Reading a nanobody's contacts with a response regulatory domain, swap by swap

The target is a response regulatory domain-containing protein from Candidatus Firestonebacteria, and the binder is a nanobody.

Target sequence: MKTILVVDDEENIRQLYSEAFKEEGYNVLLAATGTEGLEMASKNTVDLIILDIRLPDIDGLSVLEKLSRDNKKEVPPVILNSAYSGYENNSNVWLAEKYLIKSGDLEELKNTVKKIVERK

Starting nanobody sequence: QVQLVESGGGLVQAGGSLRLSCAASGSILSDYGVGWYRQAPGKQRELVAAISRGDRTGYADSVKGRFTLSRDNAKNTVYLQMNSLKPEDTAVYYCNVRKDGDYWGQGTQVTVSS

Modelled complex:
Amino acid sequence: MKTILVVDDEENIRQLYSEAFKEEGYNVLLAATGTEGLEMASKNTVDLIILDIRLPDIDGLSVLEKLSRDNKKEVPPVILNSAYSGYENNSNVWLAEKYLIKSGDLEELKNTVKKIVERK
Amino acid sequence: QVQLVESGGGLVQAGGSLRLSCAASGSILSDYGVGWYRQAPGKQRELVAAISRGDRTGYADSVKGRFTLSRDNAKNTVYLQMNSLKPEDTAVYYCNVRKDGDYWGQGTQVTVSS
């Protein structure tokens, strides 16, 4: 069973994502802040991270950088889940497996997760 | 002190459409996400749709493809467009804002006849 970590500060979004991915057969971990997300990624075996860029404590691009730099174990694939355009040229975005600008289509996100997880 | 008022419910035949509104006072909705919940008689309240402050949306499987969220920041209002309504969509619909607490509207009744 594959484990998805969702890092998003919107409680209703976390709840919808959790139900959707559990129905697809994943184990789901939830974090409301970037710091909580980093802790969960360190303490758990995580197969994929869905990461919001706008978080209350540190931005998601900083989370992504920290995962890539400080983790001596394999870093799982990361999907950046943002509705905002304008991040395409940020140097940290290229660290992500997929940059999803047209957020709001949970079905597209589910399909992307499946493709990444099944290839590994 | 967020006050939320739902409107737009009513009686409609199966296959019909309704648009629900969630209007806020005492807070600016563009700064927060909004969830739409529904509760049918004898059932638990369920989350059917949500829109983030950055306009990311999600829908429960039971309503995807039929329900669409939108936001009008000038009117401080979130809309739930409900198309292809089915009798099982019959419920009281509530909007919800979560910040330093839970804020709920009074609910609006949607009744779908077969």

Every structure and every effect on binding described here was computed by a structure prediction model, and none was measured in a laboratory. Residues are numbered sequentially along each chain.

The first mutant carried Ala50→Val/Arg98→Gln. The complex between the target and this variant was predicted to bind far less tightly than the starting design, which therefore stayed the incumbent. Ala50, in the nanobody's CDR2 loop, had rested against the target's Asn12, while Arg98, in CDR3, had lain against the target's Glu11 and formed a salt bridge with it. The model could not place the new side chains with confidence, so there were no new contacts to compare. Glutamine is polar but uncharged, so losing the charge pairing with Glu11 may have contributed; the larger valine could also have mattered.

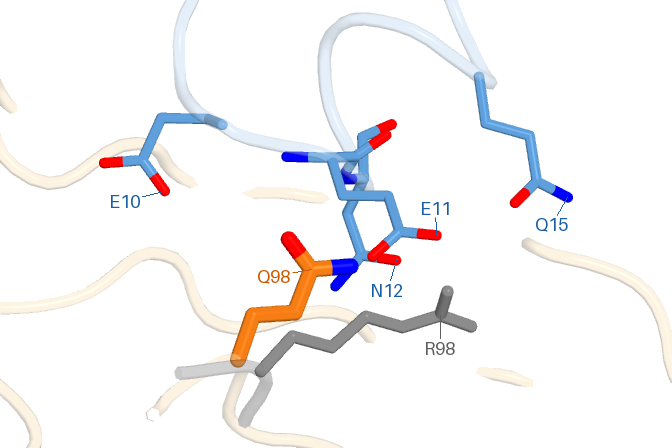
Close-up of Arg98→Gln laid onto the earlier design's pose, with the old side chain gray, the new one orange and target residues Glu10, Glu11, Asn12 and Gln15 blue. Only one of the repeated predictions is pictured each time, with dashes for its possible hydrogen bonds; the text goes by what most predictions agree on, which may be fewer bonds.

The next mutant, Ala50→Glu/Arg98→Ser, revisited both positions. Per the model, it probably lowered affinity for the target by a wide margin, and the incumbent stood. The contacts at stake were the same: Ala50 against Asn12, and Arg98 paired with Glu11. Again, no reliable placement emerged. A plausible reading is charge: serine gave up the positive charge facing Glu11, while glutamate added a negative one near an acidic stretch of the target. The pair cannot say which swap did more harm.

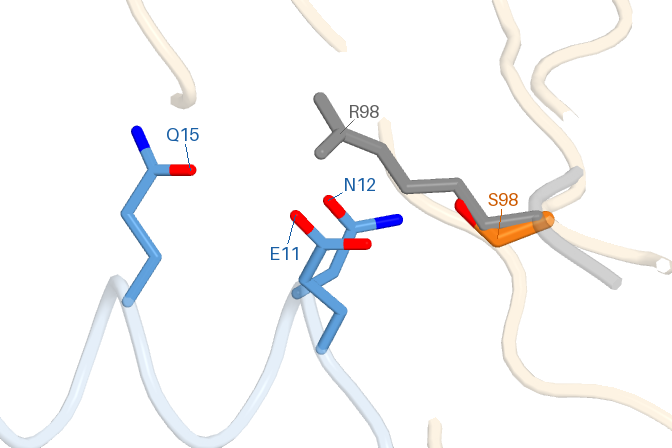
Close-up of Arg98→Ser laid onto the earlier design's pose, with target residues Glu11, Asn12 and Gln15.

Asp55→Thr/Tyr59→Ile moved to two other CDR2 positions. The predicted binding call against the target was a gain, and this mutant became the incumbent. Asp55 had only grazed the target's Ala83; Thr55 made similarly light contact with Ala83, Lys102, Ser103 and Gly104. At position 59, isoleucine kept tyrosine's slight contacts with the target's Leu16 and Leu106. Nearby, the nanobody's Arg56 gained a salt bridge with the target's Glu10. Removing aspartate's negative charge from beside Arg56 may have helped, but the swaps came together and neither can claim the credit.

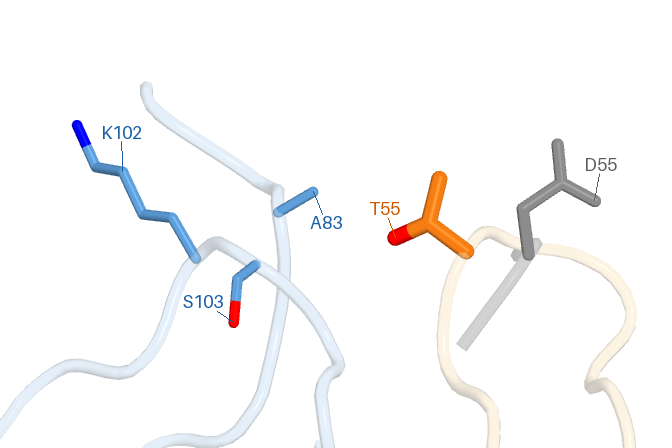
Close-up of Asp55→Thr, with target residues Ala83, Lys102 and Ser103.

From that new incumbent came Ser52→Asp/Gly58→Pro, also in CDR2. Per the model, it probably impaired recognition of the target severely, so it was not carried forward. Ser52 had been nestled against the target's Ile13, and Gly58 had lightly met Leu16 and Leu106. Neither replacement could be positioned with confidence. A charged aspartate is a poor match for nonpolar Ile13, and proline is much more rigid than glycine; either could have contributed.

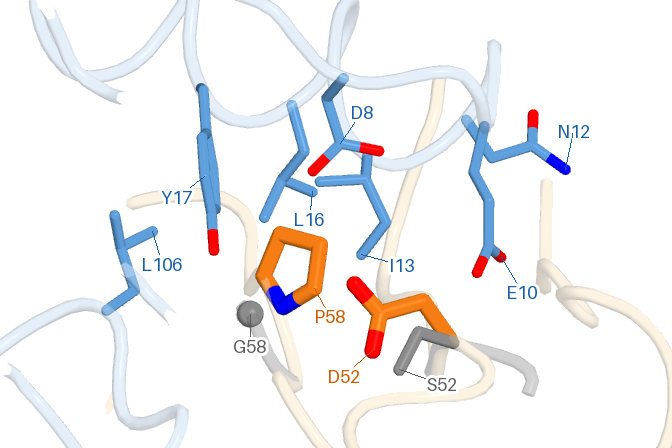
Close-up of Ser52→Asp/Gly58→Pro laid onto the earlier design's pose, with target residues including Glu10, Asn12, Ile13, Leu16 and Leu106.

Arg56→Tyr/Arg98→Tyr replaced two arginines, one in CDR2 and one in CDR3. The complex between the target and this variant was predicted to bind far less tightly than the incumbent, which was kept. Arg56 had formed salt bridges with the target's Asp8, Glu10 and Asp52 while lying against Asn81 and Gly104. Arg98 still had its pairing with Glu11. Tyrosine is aromatic and can hydrogen bond, but it lacks arginine's positive charge, so the likely cost was the loss of charge pairing at both sites.

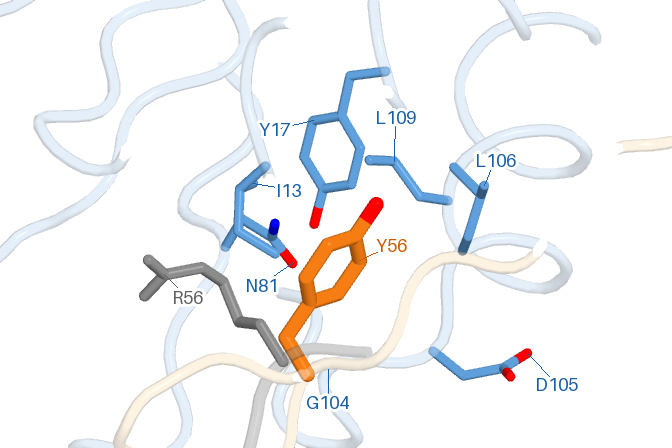
Close-up of Arg56→Tyr laid onto the earlier design's pose, with target residues including Ile13, Tyr17, Asn81, Gly104 and Asp105.

The next mutant was Ile59→Leu/Arg98→Lys. Per the model, it probably boosted affinity for the target, and it became the incumbent. Leu59 kept the same light contacts with Leu16 and Leu106. Lys98 lay against both Glu11 and Asn12, although the salt bridge seen with arginine was no longer present. Elsewhere, the nanobody's Lys64 lost its close packing against Glu107. These contacts do not clearly explain the gain. What can be said is that both swaps were conservative: one nonpolar side chain for another, and one positive charge for another.

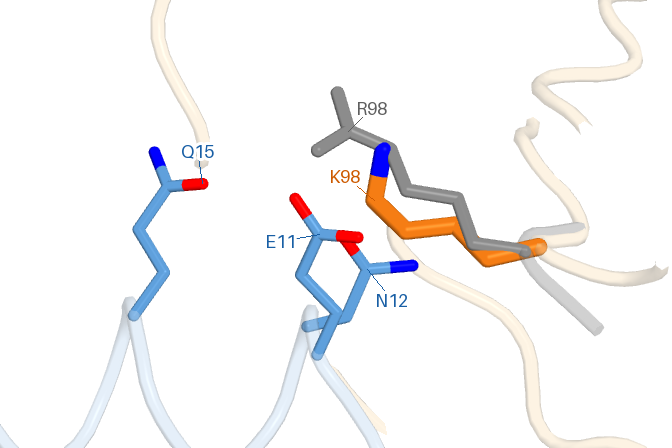
Close-up of Arg98→Lys, with target residues Glu11, Asn12 and Gln15.

Gly33→Thr/Asn96→Leu changed one residue in CDR1 and one in CDR3. The predicted binding call against the target was a large loss, and the incumbent held. Gly33 had hydrogen bonded to Glu10 through its own backbone, and Asn96 had hydrogen bonded to Asn12. The new residues had no trustworthy placement. Leucine's nonpolar side chain cannot replace asparagine's hydrogen bond, which offers one likely reason; the part played by threonine remains open.

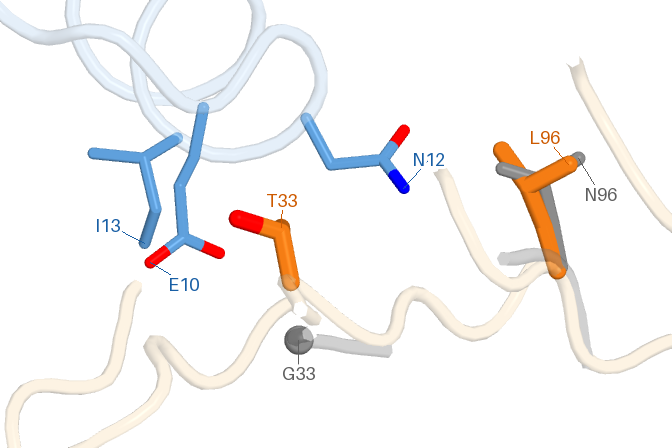
Close-up of Gly33→Thr/Asn96→Leu laid onto the earlier design's pose, with target residues Glu10, Asn12 and Ile13.

Gly35→Tyr/Ala50→Ser came next. Per the model, it probably impaired recognition of the target badly, and it was dropped. Gly35, in CDR1, had made only slight contact with Asn12, and Ala50 had rested against Asn12 and Leu16. Size is the plainest suspect: tyrosine is vastly bulkier than glycine, whereas serine is only a little larger than alanine. Still, the swaps were made together, and the model settled on no dependable arrangement that would separate their effects.

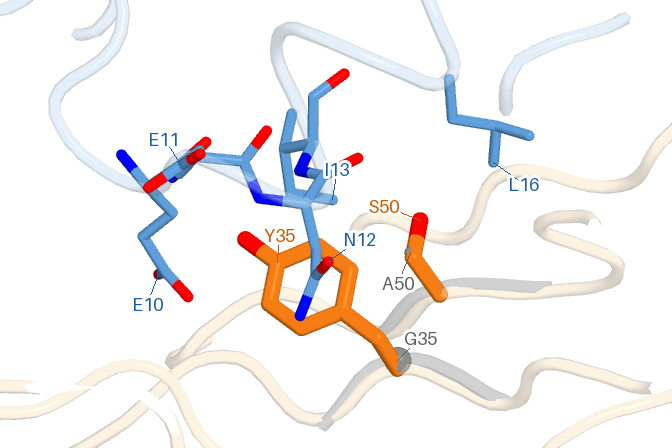
Close-up of Gly35→Tyr/Ala50→Ser laid onto the earlier design's pose, with target residues Glu10, Glu11, Asn12, Ile13 and Leu16.

Ile51→Lys/Gly58→Glu put two charged side chains into CDR2. The complex between the target and this variant was predicted to bind far less tightly than the incumbent, which remained in place. Ile51 had lightly met Glu10 and Ile13, and Gly58 had done the same with Leu16 and Leu106. Charge placed near the nonpolar Ile13, Leu16 and Leu106 may have been costly, though the uncertain pose leaves this unconfirmed.

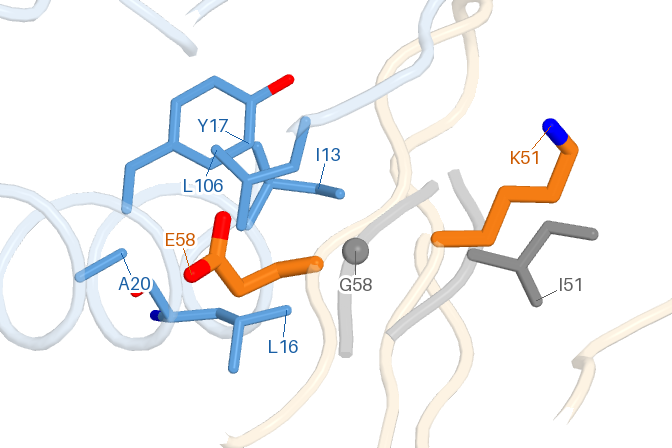
Close-up of Ile51→Lys/Gly58→Glu laid onto the earlier design's pose, with target residues Ile13, Leu16, Tyr17, Ala20 and Leu106.

Arg56→Ile/Leu59→Ile followed. Per the model, it probably lowered affinity for the target sharply, and the incumbent stayed. Arg56 had its salt bridges with Asp8, Glu10 and Asp52 to lose, while Leu59 made only light contacts. Isoleucine had already appeared at position 59 in an earlier incumbent, so the loss of charge at position 56 is the likelier cause, although the two swaps were not tested separately here.

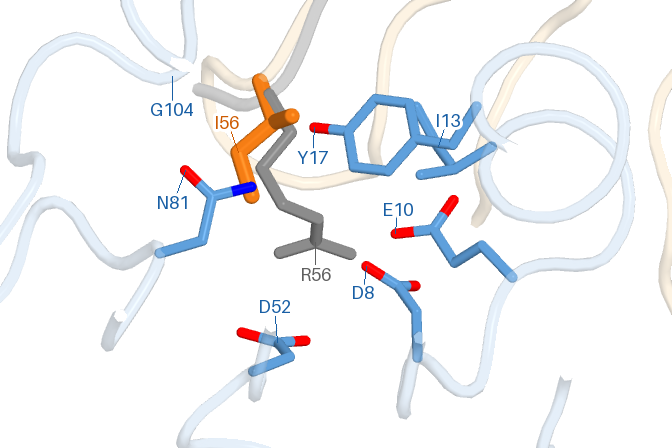
Close-up of Arg56→Ile laid onto the earlier design's pose, with target residues including Asp8, Glu10, Asp52, Asn81 and Gly104.

Arg56→Trp/Gly58→Asn tried a large aromatic side chain at position 56. The predicted binding call against the target was a large loss, and the mutant was set aside. Tryptophan offers a broad surface but no positive charge to pair with Asp8, Glu10 and Asp52, which probably counted against it. Asparagine at 58 also replaced a glycine beside Leu16 and Leu106, so its share of the loss is unknown.

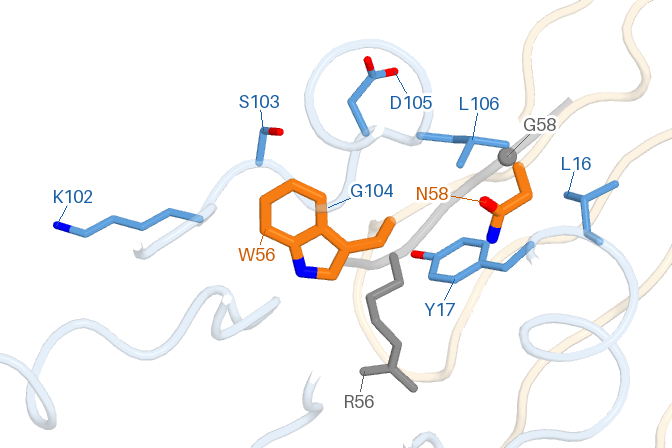
Close-up of Arg56→Trp/Gly58→Asn laid onto the earlier design's pose, with target residues including Leu16, Tyr17, Lys102, Gly104 and Leu106.

Ile51→Met/Asn96→Ile paired a mild swap in CDR2 with a change of polarity in CDR3. Per the model, it probably impaired recognition of the target greatly, leaving the incumbent unchanged. Methionine, like isoleucine, is nonpolar, and Ile51 had made only faint contacts with Glu10 and Ile13. Isoleucine at 96, however, could not supply asparagine's hydrogen bond to Asn12, which is the more apparent deficit.

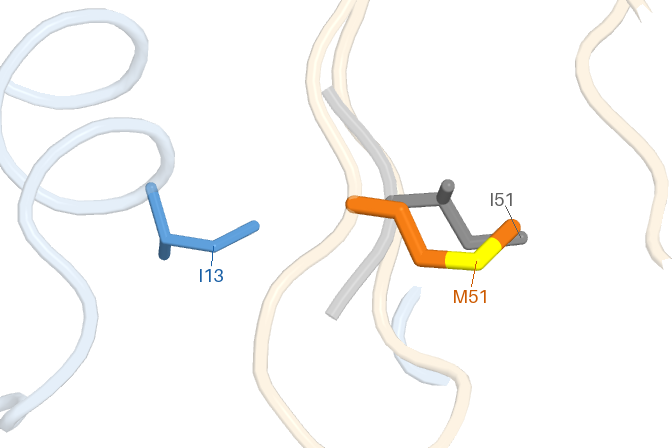
Close-up of Ile51→Met laid onto the earlier design's pose, with target residue Ile13.

Gly58→Glu/Asn96→Leu combined two swaps already seen with other partners. The complex between the target and this variant was predicted to bind far less tightly than the incumbent, which was retained. A negative charge near Leu16 and Leu106, together with the missing hydrogen bond to Asn12, would fit that result. The balance between them cannot be read from this mutant.

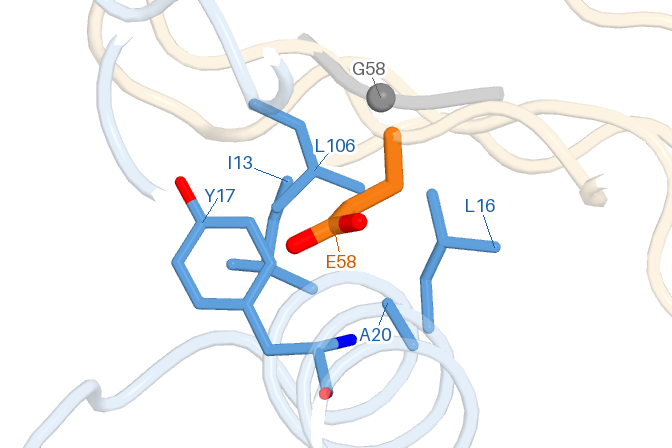
Close-up of Gly58→Glu laid onto the earlier design's pose, with target residues Ile13, Leu16, Tyr17, Ala20 and Leu106.

Gly35→Tyr/Thr55→Phe introduced two aromatic residues. Per the model, it probably lowered affinity for the target by a large amount, and it was not kept. Gly35 had sat lightly beside Asn12, and Thr55 had rested against Ala83. Both replacements are much bulkier, so crowding is a reasonable guess, but without a confident pose it remains only that.

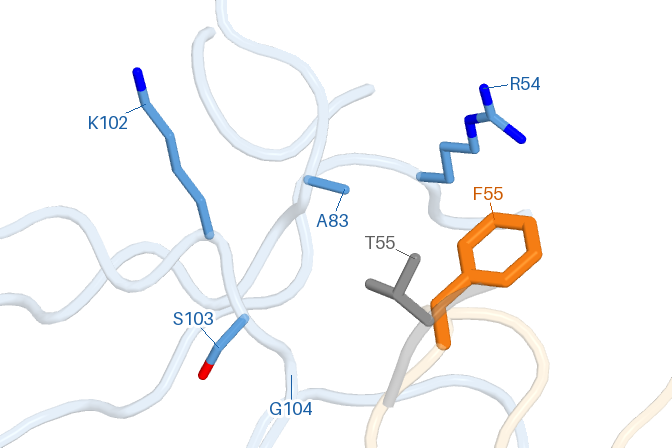
Close-up of Thr55→Phe laid onto the earlier design's pose, with target residues Arg54, Ala83, Lys102, Ser103 and Gly104.

Thr55→Asp/Arg56→Trp restored the starting residue at 55 and brought tryptophan back to 56. The predicted binding call against the target was a large loss, and the incumbent stood. Because the starting design had also carried Asp55, that residue alone seems a less likely source of so large a drop than the removal of Arg56's positive charge from its acidic partners.

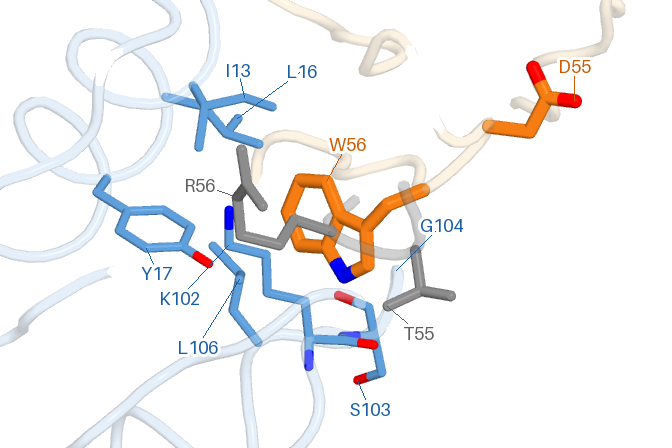
Close-up of Thr55→Asp/Arg56→Trp, with target residues including Ile13, Leu16, Lys102, Ser103 and Gly104.

Ser52→Met/Arg53→Thr altered two neighbors in CDR2. Per the model, it probably impaired recognition of the target severely, and it was rejected. Ser52 had been tucked against Ile13, while Arg53 had made salt bridges with Asp9 and Glu10, plus a backbone hydrogen bond to Glu10. Threonine has no charge with which to keep those salt bridges, a likely part of the cost. Methionine's effect was not isolated.

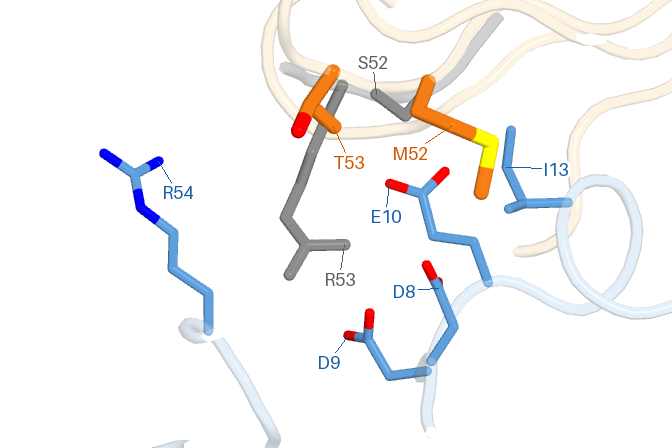
Close-up of Ser52→Met/Arg53→Thr laid onto the earlier design's pose, with target residues Asp8, Asp9, Glu10, Ile13 and Arg54.

The best design overall was therefore the Ile59→Leu/Arg98→Lys mutant, which also kept Thr55. It differed from the starting nanobody by Asp55→Thr, Tyr59→Leu and Arg98→Lys, and was predicted to bind far better, with moderate confidence in its modelled interface.

Final nanobody sequence: QVQLVESGGGLVQAGGSLRLSCAASGSILSDYGVGWYRQAPGKQRELVAAISRGTRTGLADSVKGRFTLSRDNAKNTVYLQMNSLKPEDTAVYYCNVKKDGDYWGQGTQVTVSS

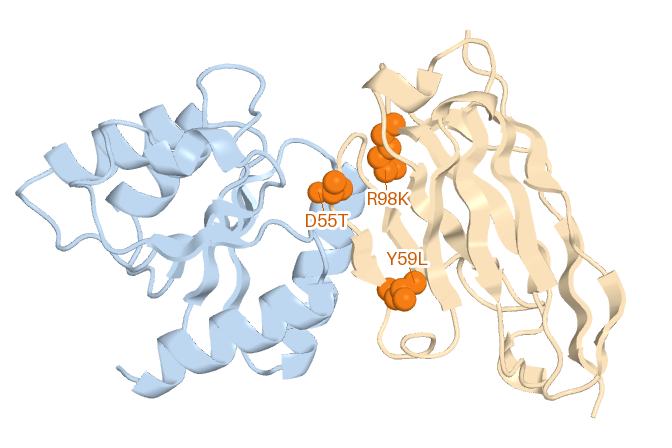
The whole final complex, with the target pale blue, the nanobody pale orange and the side chains that differ from the start shown as orange spheres.

What this target wants from a binder, as far as the predictions go, is positive charge against its acidic residues. Arg56 faces Asp8, Glu10 and Asp52, and Arg53 faces Asp9 and Glu10. Every uncharged replacement tried at either position came with a large predicted loss, though always alongside another swap. Position 98, near Glu11, also favored a positive side chain: lysine appeared in the best design, while glutamine, serine and tyrosine appeared only in mutants that fared far worse.

Around Asn12, the predictions favor keeping Asn96 for its hydrogen bond, since no mutant with leucine or isoleucine there did well. Small residues look safest at 33, 35, 50, 52 and 58, though none of these was tested alone. Beside Leu16 and Leu106, position 59 accepted isoleucine and leucine, and a modest, uncharged threonine suited position 55. The things to avoid are giving up positive charge opposite the acids, placing charge near the nonpolar residues, and adding bulk where glycine or alanine now sits. These remain leanings rather than rules, because every mutant changed two positions at once.